Substitutions in a nanobody against a Conexibacter XRE family regulator

A surface rich in charged side chains poses a chemical problem: its polar groups are already well served by water, and a binder must compensate for each one it buries. The target here, an XRE family transcriptional regulator from Conexibacter (possibly a single domain of it), presented many arginines and glutamates to a nanobody. No experiment supported the structures or binding outcomes below, which were all computed.

Target sequence: MEHGVITITTADRLAFGRAVRELRGRRGMSLSELGRATLVHEGYLGAVERAEVEPTLRTMVRVAGGLGVPLSVLVERYETRRRAADGGGRDGGA

Starting nanobody: QVQLVESGGGLVQAGGSLRLSCAASESSGSISLMGWFRQAPGPEREFVATIRVSDGSTYYRNSVKGRFTISRDNAKNTVYLQMNNMKPEDTAVYYCAASIPSGYAPGEGEVYWGQGTQVTVSS

A model of the two together, with the target as the first chain:
């Protein structure tokens, strides 16, 4: 990571999107249902889960709220997956 | 801009009922969702209930299903939250929210919030 500019990588977006999908799946929620619970457009939530966009802090807070968990829980799932991707990325790619 | 005004909060005994109202002071044909959120002591504002303007379909947080009912008066652009069988854990500031879609990218849409109304459930 270069000093002066912090850049979100594809691995970061993937880990976050998978964390959202994991927690949504545990609650049995469709993207439409999460969109209703968060007031975030369901198409945008889909793009977040597919790592097509970098979510704002506002989106992260709203998503955690809609999932019924503290933001720290969502971030912990992201961090766990991000660390796994670092190890797994050496072995498998993608 | 959409301005939202909540009313109906107050003090209630456990097992009691309250009805919240939220009026949009400016009508907007582009409001897609309206709903209620709440914030107890702690960092998170949590989802309670939403209603989709286009078809009236509703969605609830699991812990309030069967106790709370969201409804909308289309003529007055007003949503209501009927809260029955209230419990101490329902104590919170309740916020009305409205979502206006603004397109997909970056695209969570614009969300407007009321100022909140205190609901306190005593045991």
């Amino acid at each position: 990571m270069e000093h002066g500019v912090i850049t979100i990588t594809t691995a970061d977006r993937l880990a976050f999107g998978r964390a959202v999908r994991e927690l949504r799946g545990r609650r049995g929620m469709s993207l439409s249902e999460l969109g209703r619970a968060t007031l975030v457009h369901e198409g945008y939530l889909g793009a977040v889960e597919r790592a097509e966009v970098e979510p704002t802090l506002r989106t992260m807070v709203r998503v955690a709220g809609g999932l019924g968990v503290p933001l720290s829980v969502l971030v912990e799932r992201y961090e766990t997956r991000r660390r796994a991707a670092d190890g797994g990325g050496r072995d498998g790619g993608a | 801009q959409v301005q939202l005004v909540e009313s109906g909060g107050g003090l209630v005994q456990a097992g009691g009922s309250l009805r919240l109202s939220c009026a949009a002071s400016e009508s907007s044909g582009s409001i897609s969702l309206m709903g209620w959120f709440r914030q107890a002591p702690g960092p998170e504002r949590e989802f309670v209930a939403t209603i989709r303007v286009s078809d009236g379909s509703t969605y609830y947080r699991n812990s309030v299903k069967g106790r709370f009912t969201i409804s909308r008066d289309n003529a007055k652009n007003t949503v209501y939250l009927q809260m029955n069988n209230m419990k101490p854990e329902d104590t919170a500031v309740y916020y009305c929210a409205a979502s206006i879609p603004s397109g997909y990218a970056p695209g969570e849409g614009e969300v407007y919030w009321g100022q909140g109304t205190q609901v306190t459930v005593s045991s």

Residues were numbered sequentially along each chain, without an antibody numbering scheme. Each mutant was made from the best design so far, called the baseline, and compared with it.

The first mutant had arginine in place of the nanobody's Ser57, in CDR2. The starting design had no reliable pose, so the serine had no known partners. In the prediction, the mutant seemed to bind less strongly than the baseline. It also lacked a reliable pose, leaving no contacts to explain the result.

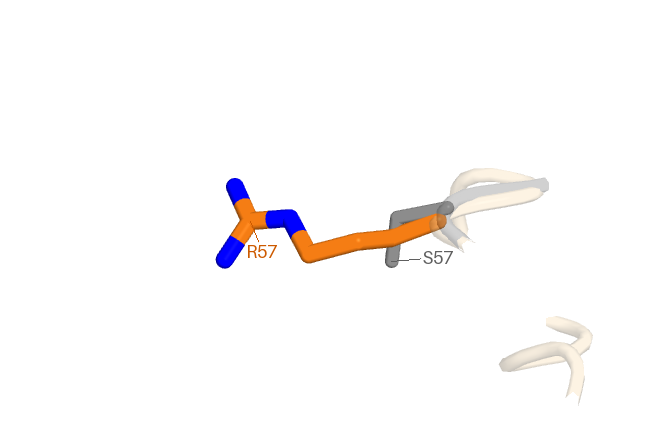
Arginine in place of Ser57, with the old side chain gray and the new one orange; target residues, blue in these close-ups, were too distant to be drawn. The close-ups each come from a single predicted structure, whose polar contacts are dashed; the description keeps to bonds found in a majority of the models.

Arginine in place of Tyr59 changed another CDR2 residue with no assignable contacts. Predicted affinity decreased, and the placement remained uncertain.

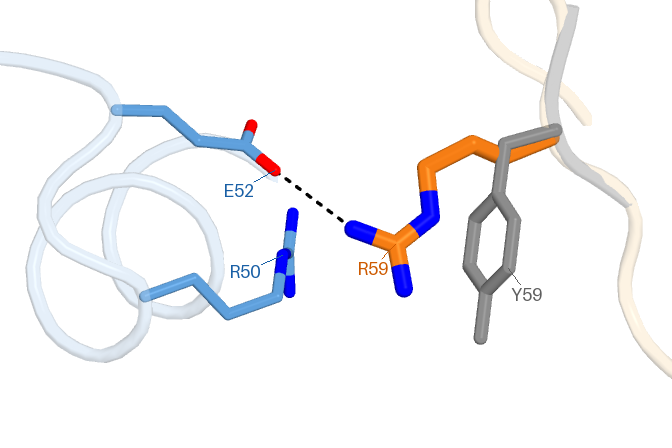
Arginine in place of Tyr59, with the target's Arg50 and Glu52.

Glycine in place of Thr50 (CDR2) came together with leucine in place of Gly109 (CDR3), neither having established partners. On this prediction, the pair weakened binding. No dependable pose emerged, and the two effects could not be separated.

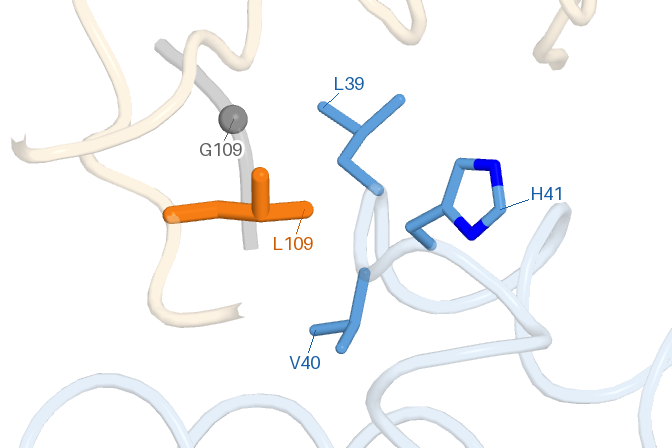
Leucine in place of Gly109, with the target's Leu39, Val40 and His41.

Tyrosine in place of Glu108 removed a CDR3 charge whose contacts were still unknown. This mutant appeared to bind less strongly in the model, again without a trustworthy pose.

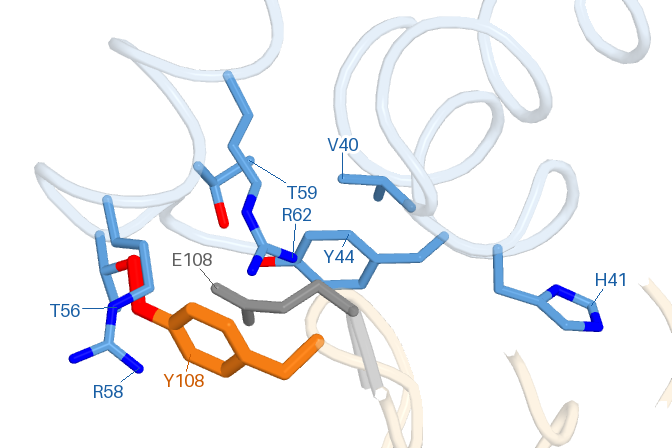
Tyrosine in place of Glu108, with target residues including His41, Tyr44 and Arg58.

Leucine in place of Ser99 enlarged a CDR3 residue that likewise had no defined partner. Predicted affinity increased, and this mutant became the baseline. A credible pose appeared, with Leu99 resting against the target's Leu39. Burying two greasy side chains together probably gave the loop an anchor that a small, polar serine could not.

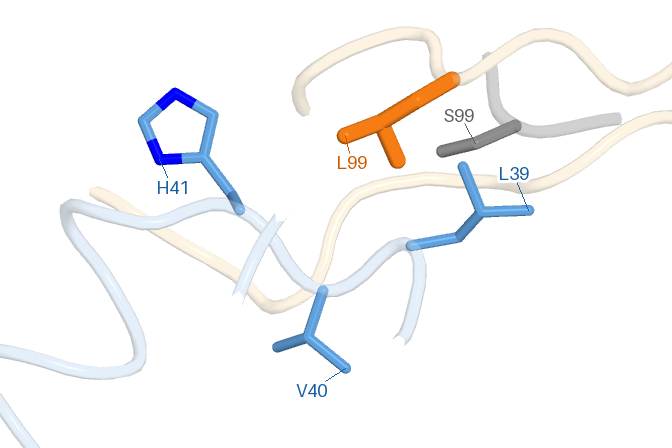
Leucine in place of Ser99, with the target's Leu39, Val40 and His41.

Proline in place of Leu33 altered a CDR1 residue that lay against the target's Arg36. On this prediction, binding became much weaker. The pose was no longer reliable, perhaps because proline both shortened the nonpolar contact and constrained the backbone.

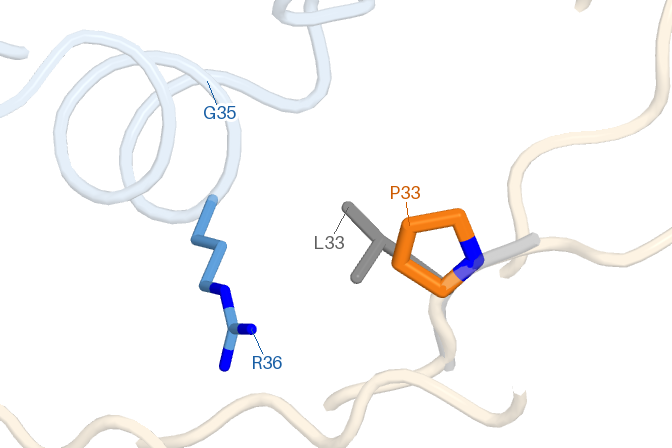
Proline in place of Leu33, with the target's Gly35 and Arg36.

Next came leucine in place of Glu108. In the baseline, this glutamate formed a salt bridge with the target's Arg58, hydrogen-bonded to Thr56 and Thr59, packed against Tyr44 and shared a backbone-to-backbone hydrogen bond with His41. The mutant seemed, by computation, to bind far less strongly, and its placement became uncertain. Leucine could replace neither the charge nor the side-chain hydrogen bonds, which probably explained the loss.

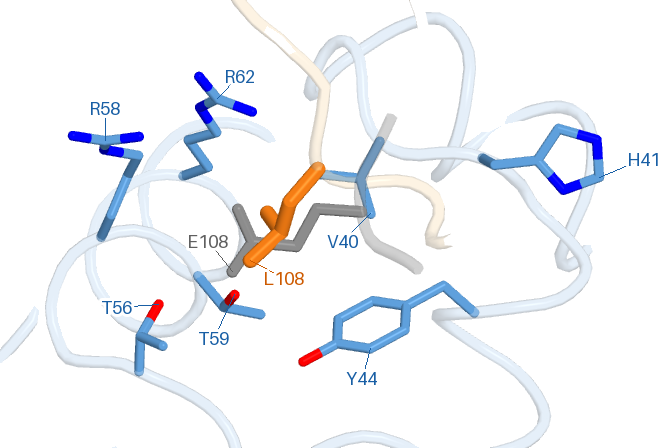
Leucine in place of Glu108, with target residues including Thr56, Arg58 and Thr59.

Asparagine in place of Tyr59 was combined with isoleucine in place of Glu108. The tyrosine had leaned on the target's Glu33 and Arg36, while the glutamate held the network just described. Predicted affinity fell sharply, and no reliable pose remained. Losing the carboxylate might have sufficed, so the asparagine's effect was unresolved.

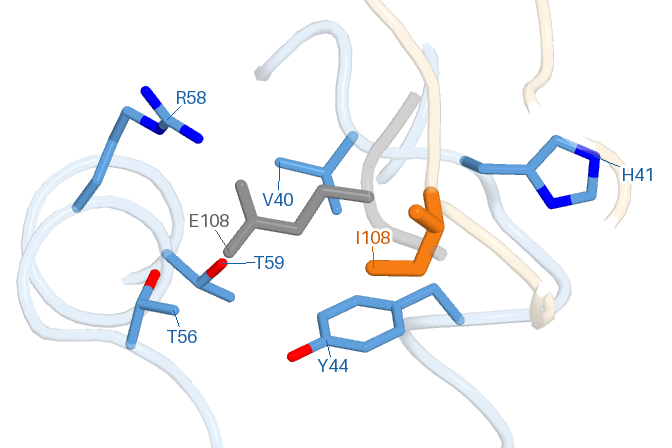
Isoleucine in place of Glu108, with target residues including Tyr44, Thr56 and Arg58.

Lysine in place of Pro101 changed a CDR3 residue that packed against the target's His41. On this prediction, binding became stronger, and the lysine was carried forward. It only grazed His41, but the nanobody's Leu99 now packed against that histidine and Ile100 gained a backbone hydrogen bond to it. The nanobody's Leu33 also reached the target's Leu39, while framework Phe47 left the target's Arg36. Removing the proline may have let the loop settle better.

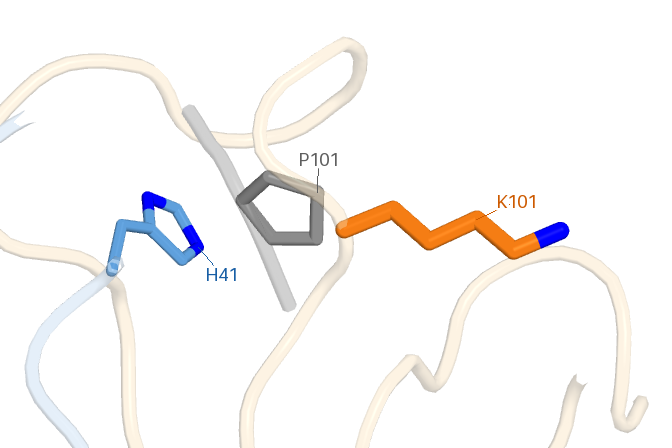
Lysine in place of Pro101, with the target's His41.

Lysine in place of Arg52 kept a positive charge in CDR2. The arginine had hydrogen-bonded to the target's Ser32 and formed a salt bridge with Glu42, despite lying near the like-charged Arg36. The modelled mutant seemed to bind less strongly. Lysine kept the salt bridge and packed against Arg36, but lost the bond to Ser32. Elsewhere, the nanobody's Leu99 gained the target's Val40, while contacts with the target's Leu39 and His41 thinned. Arginine's broader hydrogen-bonding head probably suited this spot better.

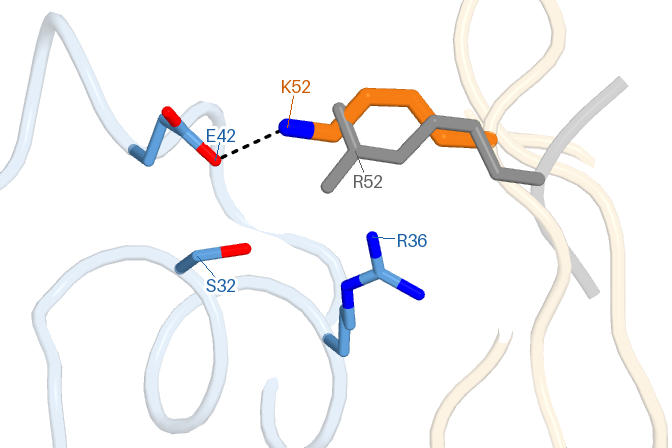
Lysine in place of Arg52, with the target's Ser32, Arg36 and Glu42.

Aspartate in place of Gly107 added a side chain where the CDR3 backbone hydrogen-bonded to the target's His41. Predicted affinity increased, making this the baseline. The backbone bond persisted, and the nanobody's Ser32, Leu99 and Pro106 gained contacts with the target's His41, Val40 and Tyr44, respectively. Its Ile100 and Ser102 lost hold of His41, and Leu33 left the target's Leu39. These exchanges gave no clear explanation, although replacing glycine may have steadied the loop.

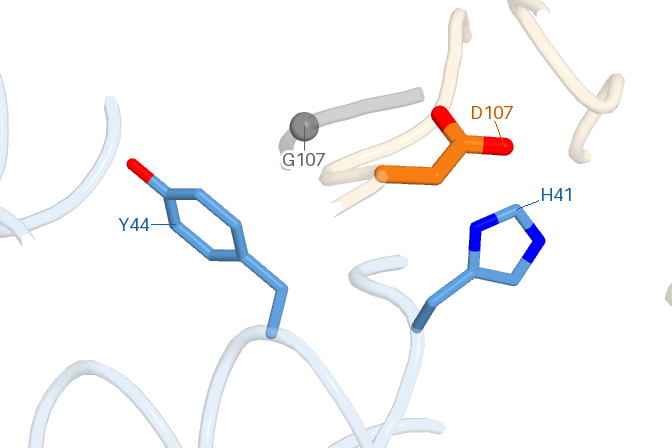
Aspartate in place of Gly107, with the target's His41 and Tyr44.

Aspartate in place of the nanobody's Ser32 (CDR1) came with proline in place of Ser102 (CDR3). The former serine had hydrogen-bonded to the target's His41, and the latter had no steady partner. On this prediction, the pair strengthened binding, and both were kept. Asp32 only brushed His41, whereas Pro102 packed against it. The nanobody's Ile100 backbone and Asp107 gained hydrogen bonds to that histidine, and Glu108 gained one to the target's Thr56. Contacts with the target's Ser32, Val40 and Tyr44 were shed. A closer fit around His41 plausibly helped, but neither substitution could be credited alone.

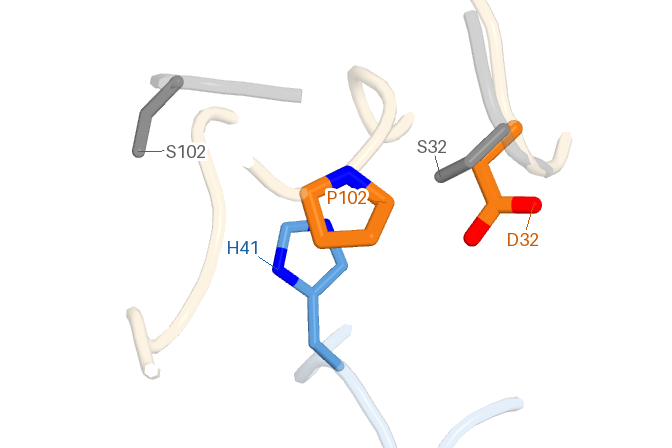
Aspartate in place of Ser32 and proline in place of Ser102, with the target's His41.

Aspartate in place of Gly29 changed a CDR1 residue without lasting target contacts. The mutant seemed to bind about as strongly in the model, and the baseline stood. The aspartate found no partner either, and presumably stayed in water.

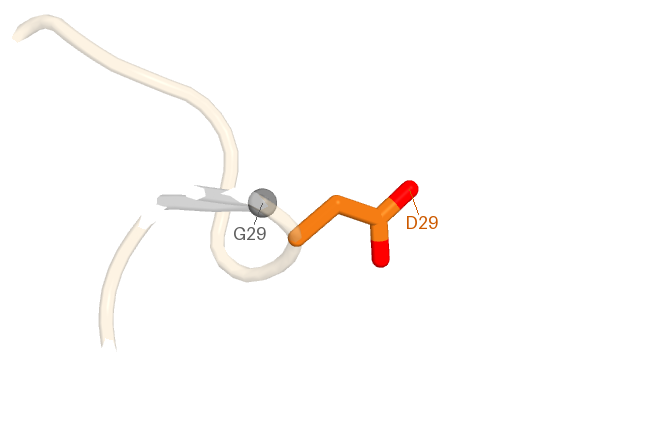
Aspartate in place of Gly29, with no target residue near enough to draw.

Threonine in place of Pro106 altered a CDR3 residue that just touched the target's Tyr44. Predicted affinity decreased. Threonine packed against the target's Val53, and the nanobody's Glu108 gained a salt bridge with the target's Arg62. However, Leu99, Ile100 and Asp107 of the nanobody each lost a contact with the target's His41, suggesting that proline had held the loop in shape.

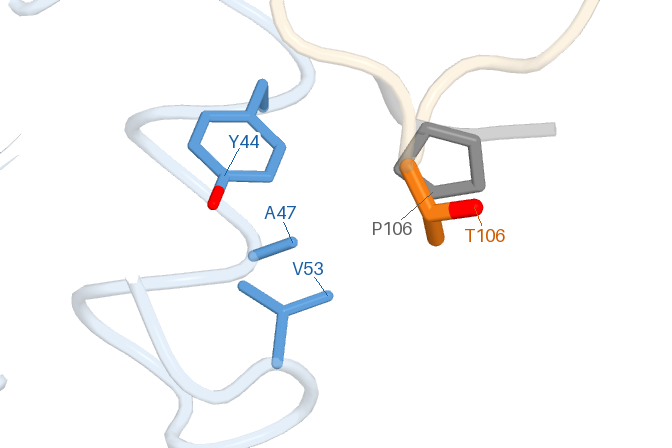
Threonine in place of Pro106, with the target's Tyr44, Ala47 and Val53.

Proline in place of Ile100 changed a CDR3 residue whose backbone hydrogen-bonded to the target's His41. On this prediction, binding became much weaker. That bond survived, but the nanobody's Asp107 and Glu108 lost theirs to His41, while its Gly109 and Val111 met the target's Arg62. The ring probably forced the loop into a less suitable shape.

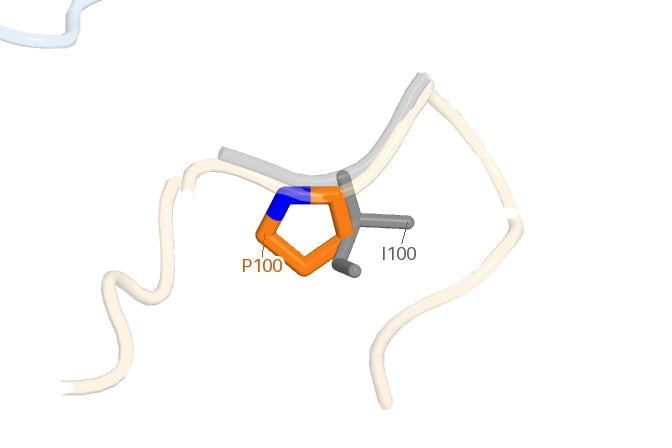
Proline in place of Ile100, with no target residue near enough to draw.

Tyrosine in place of Ser57 enlarged a CDR2 residue that hydrogen-bonded to the target's Arg36 through both backbone and side chain. The mutant seemed, by computation, to bind far less strongly. Tyrosine kept the backbone bond but traded the other for packing against Arg36, suggesting that a small, well-placed hydroxyl mattered more than bulk.

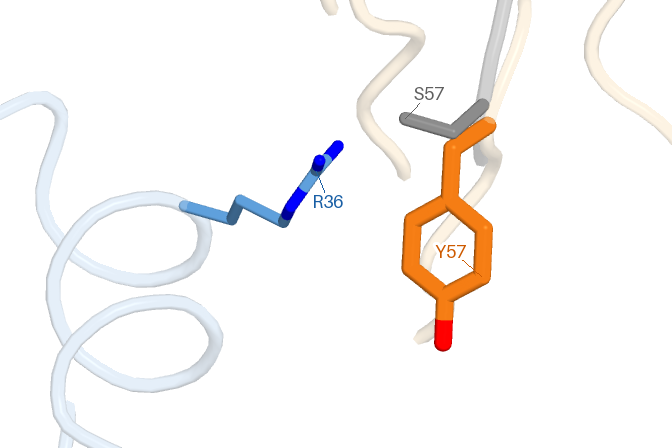
Tyrosine in place of Ser57, with the target's Arg36.

Arginine in place of Gly103 accompanied tyrosine in place of Pro106, both in CDR3. The glycine had no steady partner, and the proline grazed the target's Tyr44. Predicted affinity decreased. Arg103 found no partner, while Tyr106 packed against the target's Ala47 and Val53 and hydrogen-bonded to Glu52. The nanobody's Arg52 regained its bond to the target's Ser32. Yet the same His41 contacts vanished as with threonine, which pointed to the missing proline without clearing the arginine.

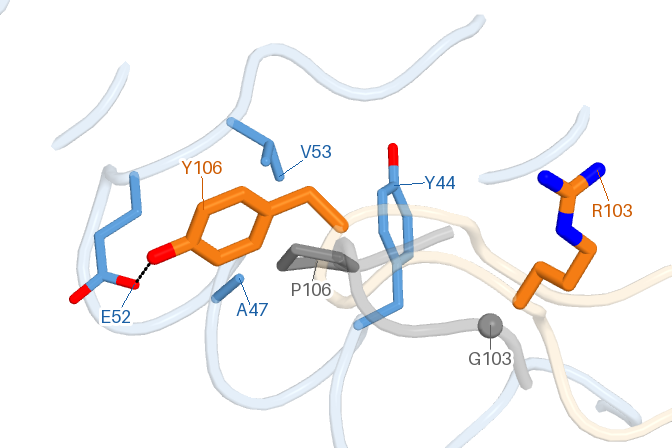
Arginine in place of Gly103 and tyrosine in place of Pro106, with the target's Tyr44, Ala47, Glu52 and Val53.

The best design overall carried Asp32, Leu99, Lys101, Pro102 and Asp107. It had a confidently modelled interface and was predicted to bind far more strongly than the start.

Final nanobody: QVQLVESGGGLVQAGGSLRLSCAASESSGSIDLMGWFRQAPGPEREFVATIRVSDGSTYYRNSVKGRFTISRDNAKNTVYLQMNNMKPEDTAVYYCAALIKPGYAPDEGEVYWGQGTQVTVSS

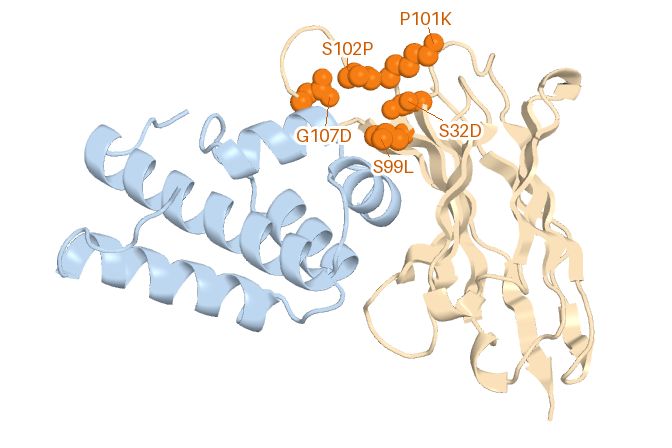
The final complex, with the target pale blue, the nanobody pale orange and the substituted side chains as orange spheres.

Taken together, the predictions favored nonpolar cover for the target's Leu39, supplied by the nanobody's Leu33, Phe37, Leu99, Val111 and Trp113. They favored a CDR3 that enclosed the target's His41, packing through Leu99 and Pro102 and hydrogen-bonding through Ile100, Asp107 and Glu108. Position 108 was best served by glutamate, facing the target's Thr56, Arg58 and Thr59. Around the target's Arg36, the nanobody did best with leucine at 33, a small hydroxyl at 57, tyrosine at 59 and arginine at 52, which paired with the target's Glu42. The predictions argued against uncharged replacements for Glu108, bulk at 57, proline at 33 or 100, and removal of Pro106, especially where new peripheral contacts came at the expense of the target's His41.